Engineer: The target is a DUF1801 domain-containing protein from Bacteroidota.
Target sequence: MNEALTGFYFQKTEPQQSCLLALRDIILNCHNSIEETLNYGMPLFTYKGKRLCYLWVDKKTQWPYILIVDGDKISHHALQTGNRARMKILPVDPNTDIQIEIIEEIMELAVSYKK
Starting binder, a nanobody: QVQLVESGGGLVQPGGSLRLSCAASGFTLSKYFMGWFRQDPGKEREFVAALGIKTGITAYADSVKGRFTISRDNAKNTLYLQMNNPKPEDTAVYYCARLVSFRFGSPSFTADYWGQGTQVTVSS

Predicted structure:
């Protein structure tokens, strides 16, 4: 993890910090070709050089979320579109049980569309 | 068939150390979030520690933070709990678990498979 990414993750307070680091762990595990960088102040995950998703925190709810870049190409009951034209989010309430399998399913779908 | 078998429990003096082991079979331990839980007779089971899959992320209950360390040996398909400076309140049956969900606001994890448990007794 480079210095800029370390700054992003470790400046968060709990429970946001641990939640974001766990989501990071699950995302990076989905495929060996997934790489992480900081883009627009957000962790960006790429698959073979193509943008896959971001991690961010919703200002209103204070919940972490995964922002799926090609959200318009995948369908999953846990994804939310809101007012976005293309991207979808998976919000993660750190005070409820978060199902690891749900995150893995969404990430597998997102990777499959990047070939 | 998935199995988790704990070992290494026993009697330990306060301020000493003990290492628990959890041998996994029927799955690759390093592919799952893994955890340790403990339970006193008549009380609910409580979270102790969790270990992530890829990045080595860990979480600990506040009561054990700085004293206990979770780790694994992928070659042996085995999870460990190193218990340093144990206290009488650490006396419990310790369970290894394969995790399927997590919660960080009140640190807890849920599991689909559990071991049989190993007794740890810290002398008073």
């Amino acid at each position: 993890m480079n210095e800029a990414l370390t700054g992003f993750y470790f400046q968060k307070t709990e429970p946001q910090q641990s939640c974001l680091l766990a989501l990071r762990d699950i995302i990076l595990n989905c495929h060996n070709s997934i790489e992480e960088t900081l883009n627009y102040g957000m962790p960006l995950f790429t698959y073979k050089g193509k943008r896959l998703c971001y991690l961010w925190v919703d200002k209103k709810t204070q919940w972490p979320y995964i922002l799926i870049v090609d959200g318009d190409k995948i369908s999953h009951h846990a994804l939310q579109t809101g007012n976005r034209a293309r991207m979808k989010i998976l919000p993660v309430d750190p005070n409820t049980d978060i199902q690891i399998e749900i995150i893995e399913e969404i990430m597998e779908l997102a990777v499959s569309y990047k070939k | 068939q998935v199995q988790l078998v704990e070992s290494g429990g026993g009697l330990v003096q306060p301020g000493g150390s003990l290492r628990l082991s959890c041998a996994a079979s029927g799955f690759t331990l390093s592919k799952y979030f893994m955890g340790w839980f403990r339970q006193d007779p008549g009380k609910e089971r409580e979270f102790v520690a969790a270990l992530g899959i890829k990045t080595g992320i860990t979480a600990y209950a506040d009561s054990v933070k700085g004293r206990f360390t979770i780790s694994r040996d992928n070659a042996k398909n085995t999870l460990y709990l190193q218990m340093n400076n144990p206290k009488p309140e650490d006396t419990a049956v310790y369970y290894c678990a394969r995790l399927v969900s997590f919660r960080f606001g009140s640190p807890s994890f849920t599991a689909d498979y559990w071991g049989q448990g190993t007794q740890v007794t810290v002398s008073s």
Structures and outcomes alike are computed, not measured: a change in binding here means a shift in how favourably a structure prediction model rates each variant's interface. With residues numbered sequentially along each chain, take F33N in CDR1 with S101I in CDR3. Is this double mutant harmful or helpful to the complex?

Analyst: Harmful, by a large predicted margin, so the starting design remains the incumbent. There, binder F33 packs on target D25, I26 and I100, while binder S101 packs on target Q99. The mutant has no reliably placed interface, so its new contacts can't be read. One likely factor is that N33 puts a polar side chain where an aromatic ring sat against the target's isoleucines. The two mutations aren't separated, so S101I may share the blame.

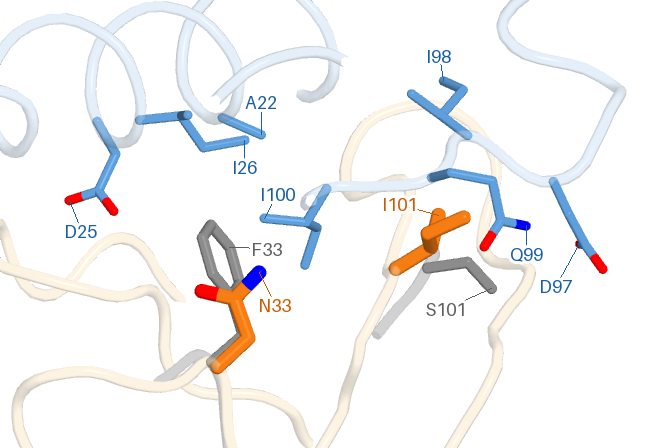
Close-up of F33N and S101I laid onto the earlier design's pose, with the old side chains gray, the new ones orange and target residues A22, D25, I26, D97, I98, Q99 and I100 blue. In every panel, a dashed line is a polar contact in that particular model; the text follows the consensus of the predictions, so the two can differ.

Engineer: Next, L99I and F102I, both in CDR3. Summarise the binding consequence.

Analyst: Enhanced binding is predicted, a plain gain, and this mutant becomes the incumbent. Binder residue 99 only grazes target I100 before and after. F102 packs on target A22, I98, I100 and I103; I102 keeps only the I100 packing, plus the backbone-to-backbone H-bond with I98. Meanwhile binder F104 newly packs on target I98. Perhaps the smaller side chain at 102 leaves room for that, but the contact list alone doesn't settle why the pair scores better.

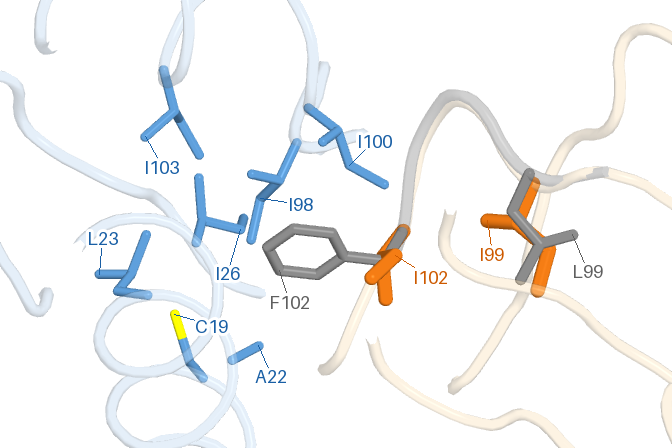
Close-up of F102I and L99I, with target residues A22, C19, L23, I26, I98, I100 and I103.

Engineer: Say we engineered G105Y and P107G into CDR3 of that incumbent. Gain, loss, or no real change?

Analyst: A large predicted loss; the incumbent stays. G105 has a backbone-to-backbone H-bond with target P94. Y105 gives that up and packs on target E14 and P15 instead. Binder I102 adds packing on I98, and the side chains of R103 and S108 gain H-bonds to the N95 backbone and to D97. Against that, F104 loses its packing on target S18, C19 and A22. Residue 107 has no steady target contact either way, though glycine is more flexible than proline and may loosen the loop. The mutant doesn't show which mutation does the damage.

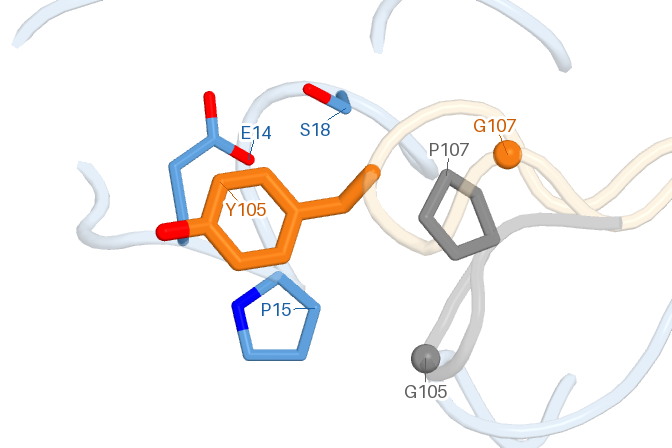
Close-up of G105Y and P107G, with the old binder laid onto the new pose and target residues E14, P15 and S18.

Engineer: S101T with R103Y, again in CDR3. Is this mutant a poorer binder than the incumbent?

Analyst: Yes, a far poorer binder by prediction, and it is set aside. In the incumbent, S101 packs on target Q99, and R103 packs on target N95, T96 and D97 with a salt bridge to D97. The mutant's interface isn't placed with confidence. Tyrosine can't keep that salt bridge, and its bulky ring may suit this polar stretch of the target poorly. S101T remains a possible contributor.

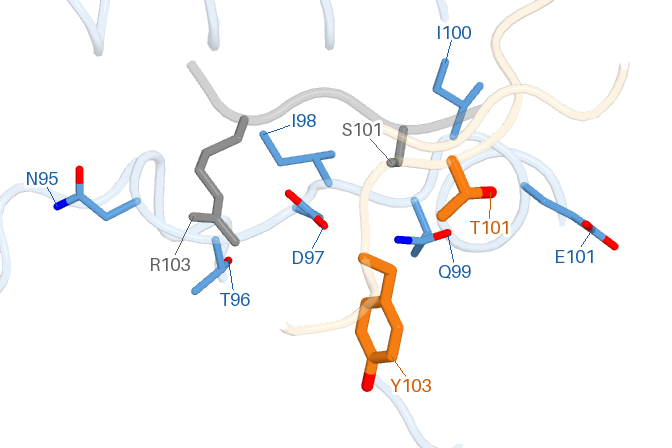
Close-up of R103Y and S101T laid onto the earlier design's pose, with target residues N95, T96, D97, I98, Q99, I100 and E101.

Engineer: Back to CDR1: F33V, paired with S101N in CDR3. Harmful or helpful?

Analyst: Harmful, with a large predicted drop, so nothing is carried forward. Binder F33 now packs on target I26 and I100, and S101 still packs on Q99. Neither replacement sits in a trustworthy pose. Valine is hydrophobic but much smaller than phenylalanine, so it may fill the space beside the two isoleucines poorly. The effect of S101N can't be isolated.

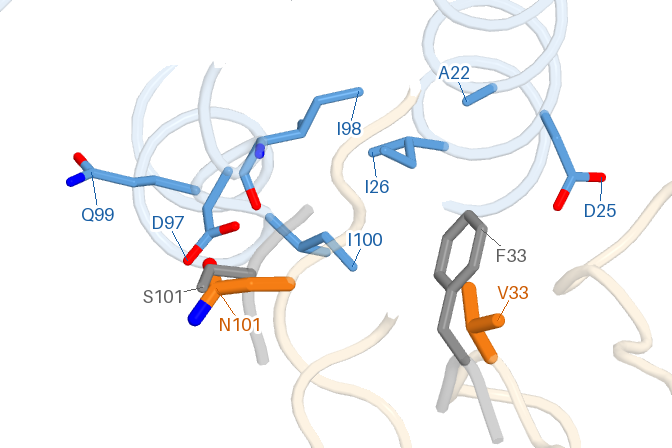
Close-up of S101N and F33V, with target residues A22, D25, I26, D97, I98, Q99 and I100.

Engineer: And F33I in CDR1 together with I102L in CDR3? Summarise the consequence.

Analyst: Strongly reduced binding is predicted, and the incumbent holds. The starting contacts are F33 on target I26 and I100, and I102 on target I100 with its backbone paired to I98. The mutant again lacks a dependable pose. Isoleucine at 33 is greasy but has no aromatic ring, which may matter there. Leucine at 102 is the same size as isoleucine but differently branched, and its share of the loss is unknown.

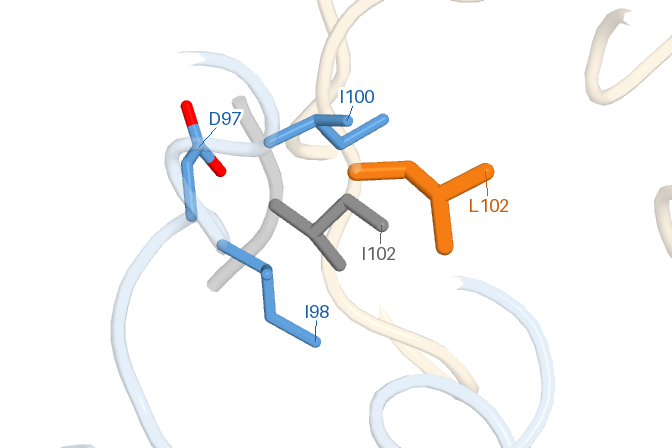
Close-up of I102L, with target residues D97, I98 and I100.

Engineer: Say we engineered R103N and G105Y into CDR3. Gain, loss, or no real change?

Analyst: A plain predicted gain, making this mutant the new incumbent. R103's salt bridge with target D97 disappears, along with its packing on N95. N103 still packs on T96 and D97, and its side chain H-bonds to the backbone of P94 and T96. Y105 trades the backbone pairing with P94 for packing on target E14 and P15. I102 adds packing on I26 and I98, and S108 gains an H-bond to D97, while F104 loses S18, C19 and its backbone pairing with P94. A compact polar side chain at 103 may fit this loop well, but the mutations arrive together and neither can be credited alone.

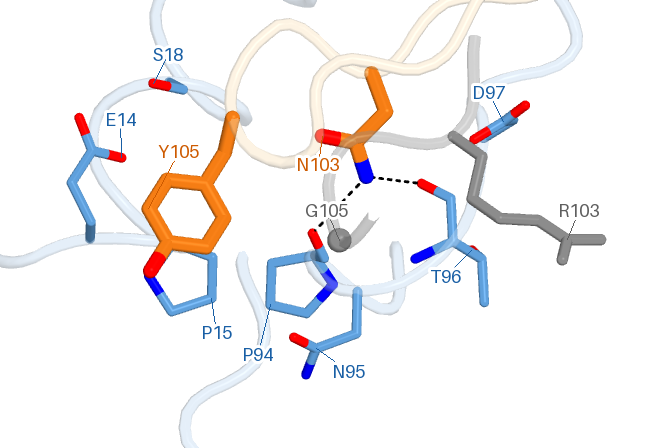
Close-up of R103N and G105Y, with the old binder laid onto the new pose and target residues E14, P15, S18, P94, N95, T96 and D97.

Engineer: Now Y105H and S108N in CDR3. Is that a poorer binder than the incumbent?

Analyst: Yes, far poorer as predicted; Y105 and S108 are retained. The direct contacts barely change: H105 still packs on target E14 and P15, and N108 keeps the H-bond to D97 while adding packing. Elsewhere, I102 loses I26 and N103 loses its H-bond to the P94 backbone. Histidine is smaller and more polar than tyrosine, which may weaken the packing, but these contacts don't fully explain so large a fall.

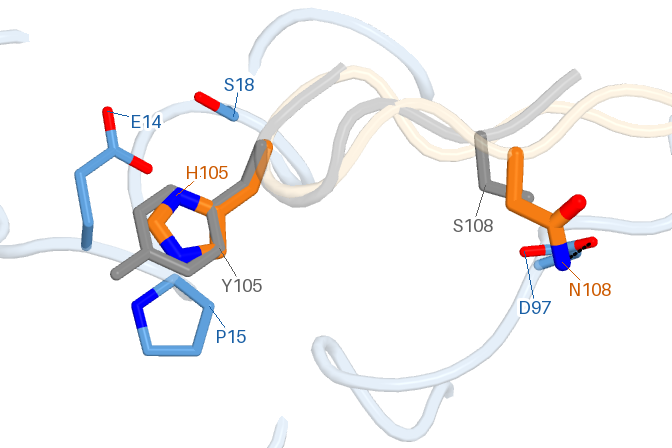
Close-up of Y105H and S108N, with target residues E14, P15, S18 and D97.

Engineer: What about Y105W with F109M, also in CDR3? Harmful or helpful?

Analyst: Harmful, and the predicted loss is large, so the incumbent is unchanged. W105 packs on the same target residues as Y105, E14 and P15. Position 109 merely brushes D97 with either side chain. S101 gains an H-bond to D97, while I102 loses its packing on I26. Tryptophan's greater bulk may be awkward here, though the contacts leave the size of the loss largely unexplained.

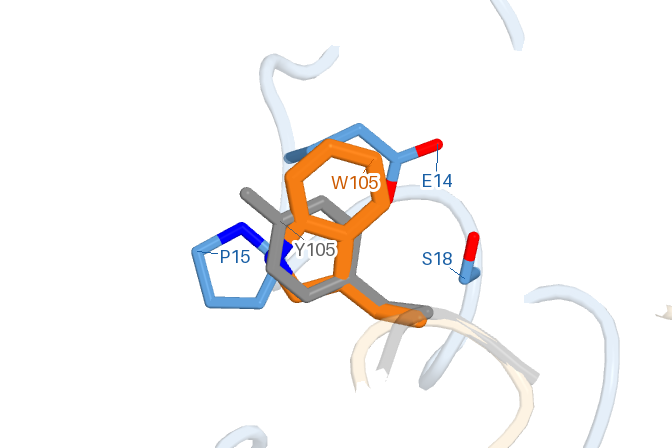
Close-up of Y105W, with target residues E14, P15 and S18.

Engineer: K54M in CDR2 and Y105V in CDR3. Summarise the consequence.

Analyst: Much reduced binding is predicted, and the mutant is dropped. M54 preserves K54's listed contacts: a backbone H-bond to target D25 and packing on L28 and N29. V105 keeps P15 but loses E14, plausibly because valine is smaller and has no ring. I57 also loses D25, I102 loses I26, and N103's side chain exchanges the P94 backbone for that of N95. K31 gains a backbone H-bond to N29 and T55 packs on R24, without rescuing the prediction. The methionine's own effect stays unresolved.

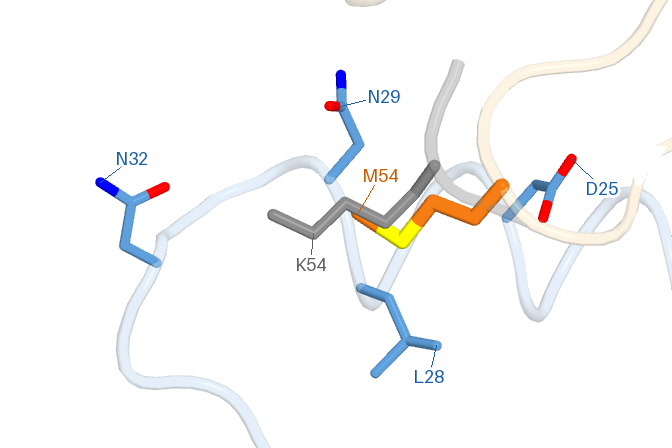
Close-up of K54M, with target residues D25, L28, N29 and N32.

Engineer: Say we engineered G56H into CDR2 and V100I into CDR3. Gain, loss, or no real change?

Analyst: No real change is predicted, so the incumbent is kept. G56 lightly touches target D25, and H56 has no steady contact. Binder residue 100 retains its backbone-to-backbone H-bond with target I100, as might be expected when one hydrophobic side chain replaces a similar one. K31 gains a backbone H-bond to N29, while I57 loses D25 and F104 loses A22.

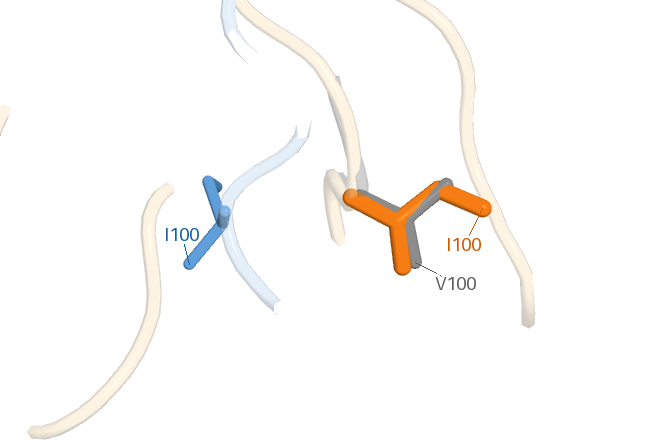
Close-up of V100I in the binder, with target residue I100.

Engineer: G52E in CDR2 plus F109N in CDR3. A poorer binder than the incumbent?

Analyst: Yes, much poorer by prediction; both mutations are discarded. G52 and F109 make only glancing contact with target D25 and D97 respectively, yet the mutant has no credible pose. E52 would bring a negative charge near the negatively charged D25, so repulsion is a reasonable suspicion. F109N could also contribute.

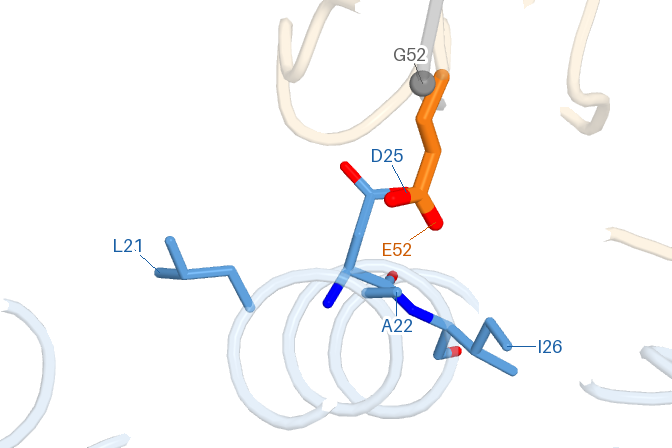
Close-up of G52E laid onto the earlier design's pose, with target residues L21, A22, D25 and I26.

Engineer: Then S101V and F104N, both in CDR3. Harmful or helpful?

Analyst: Harmful, with a large predicted loss, leaving the incumbent in place. There, S101 packs on target Q99 and F104 on target A22. The mutant's contacts can't be assigned reliably. Asparagine swaps an aromatic, hydrophobic side chain for a small polar one, a likely poor match for A22, though S101V is not cleared.

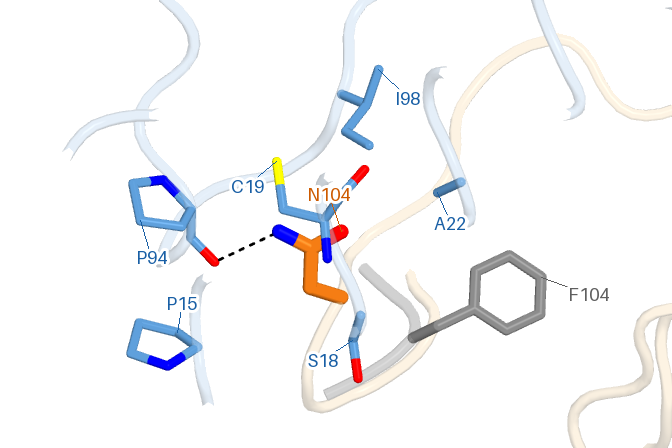
Close-up of F104N, with target residues P15, S18, C19, A22, P94 and I98.

Engineer: I53P in CDR2 with S101Y in CDR3. Summarise the consequence.

Analyst: Enhanced binding is predicted, a plain improvement, and this mutant takes over as the incumbent. I53 has a backbone H-bond to target D25 and packs on N29; P53 loses the H-bond but packs on both residues. Y101 keeps S101's packing on Q99, adds packing on D97 and H-bonds to Q99. K31 also gains a backbone H-bond to N29. Tyrosine's larger, partly polar side chain plausibly helps at 101, but the proline's share isn't isolated.

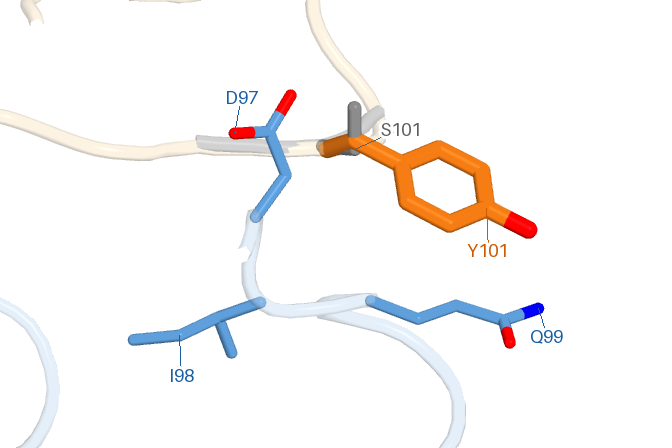
Close-up of S101Y, with target residues D97, I98 and Q99.

Engineer: From there, say we engineered P53V and Y105N. Gain, loss, or no real change?

Analyst: A large predicted loss, so P53 and Y105 stay. V53 regains the backbone H-bond to target D25 and still packs on N29, but no longer packs on D25. N105's side chain H-bonds to the backbone of P15 and P94, yet it packs only on P15, losing E14. The missing aromatic ring at 105 may cost more than the new H-bonds return; P53V could also be at fault.

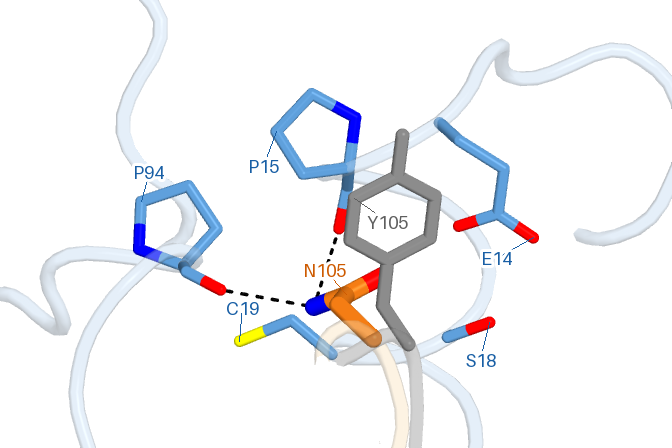
Close-up of Y105N, with target residues E14, P15, S18, C19 and P94.

Engineer: I102Y and T110Y in CDR3. Is this mutant a poorer binder than the incumbent?

Analyst: Yes, far poorer as predicted, and the incumbent stands. I102 packs on target I26, I98 and I100 and pairs its backbone with I98, while T110 hardly meets D97. No trustworthy interface emerges for the mutant. Y102 would bring a bulky side chain with a polar hydroxyl to a cluster of isoleucines, a plausible mismatch, though T110Y is not ruled out.

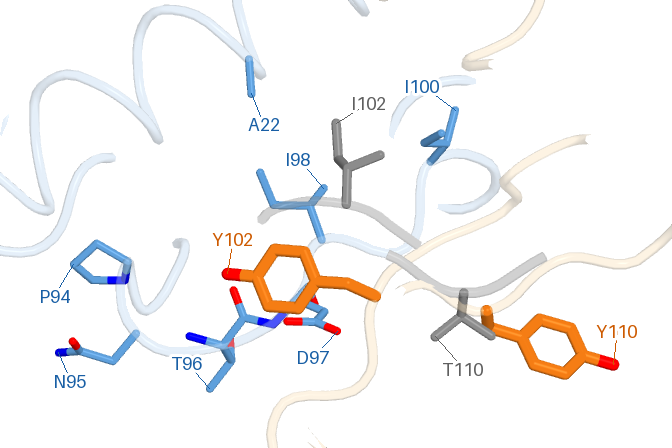
Close-up of I102Y and T110Y laid onto the earlier design's pose, with target residues A22, P94, N95, T96, D97, I98 and I100.

Engineer: Which design is the overall best, then?

Analyst: The I53P, S101Y mutant, which also carries L99I, F102I, R103N and G105Y. Its predicted gain over the starting design is large.
Final sequence: QVQLVESGGGLVQPGGSLRLSCAASGFTLSKYFMGWFRQDPGKEREFVAALGPKTGITAYADSVKGRFTISRDNAKNTLYLQMNNPKPEDTAVYYCARIVYINFYSPSFTADYWGQGTQVTVSS

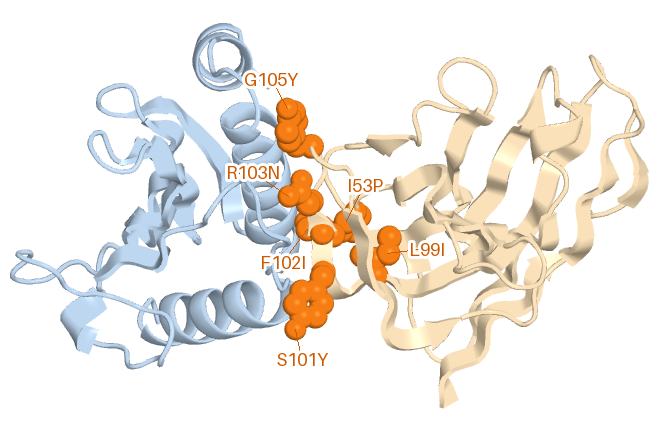
The whole final complex, with the target pale blue, the binder pale orange and the side chains that differ from the start shown as orange spheres.

Engineer: What does this target want from a binder?

Analyst: The predictions favor a hydrophobic core flanked by polar contacts. At binder 33, keep phenylalanine against target I26 and I100: every mutant with asparagine, valine or isoleucine there falls sharply, though always with a second mutation. At 102, isoleucine suits target I26, I98 and I100; mutants with leucine or tyrosine do badly, again in pairs. Keep F104 near A22, and a small hydrophobic residue at 100, where valine and isoleucine look equivalent.

Along the target's 94 to 99 loop, favor asparagine at 103, tyrosine at 101 and serine at 108, which reach T96, D97 and Q99. At 105, tyrosine over E14 and P15 is favored in the final setting, but it fails alongside P107G, and tryptophan's poor showing says an aromatic ring alone isn't enough. In CDR2, P53, K54, T55 and I57 gather around D25 and its neighbours. Avoid adding negative charge there, as the G52E mutant hints. Because most mutations come in pairs, these preferences are best tested one at a time.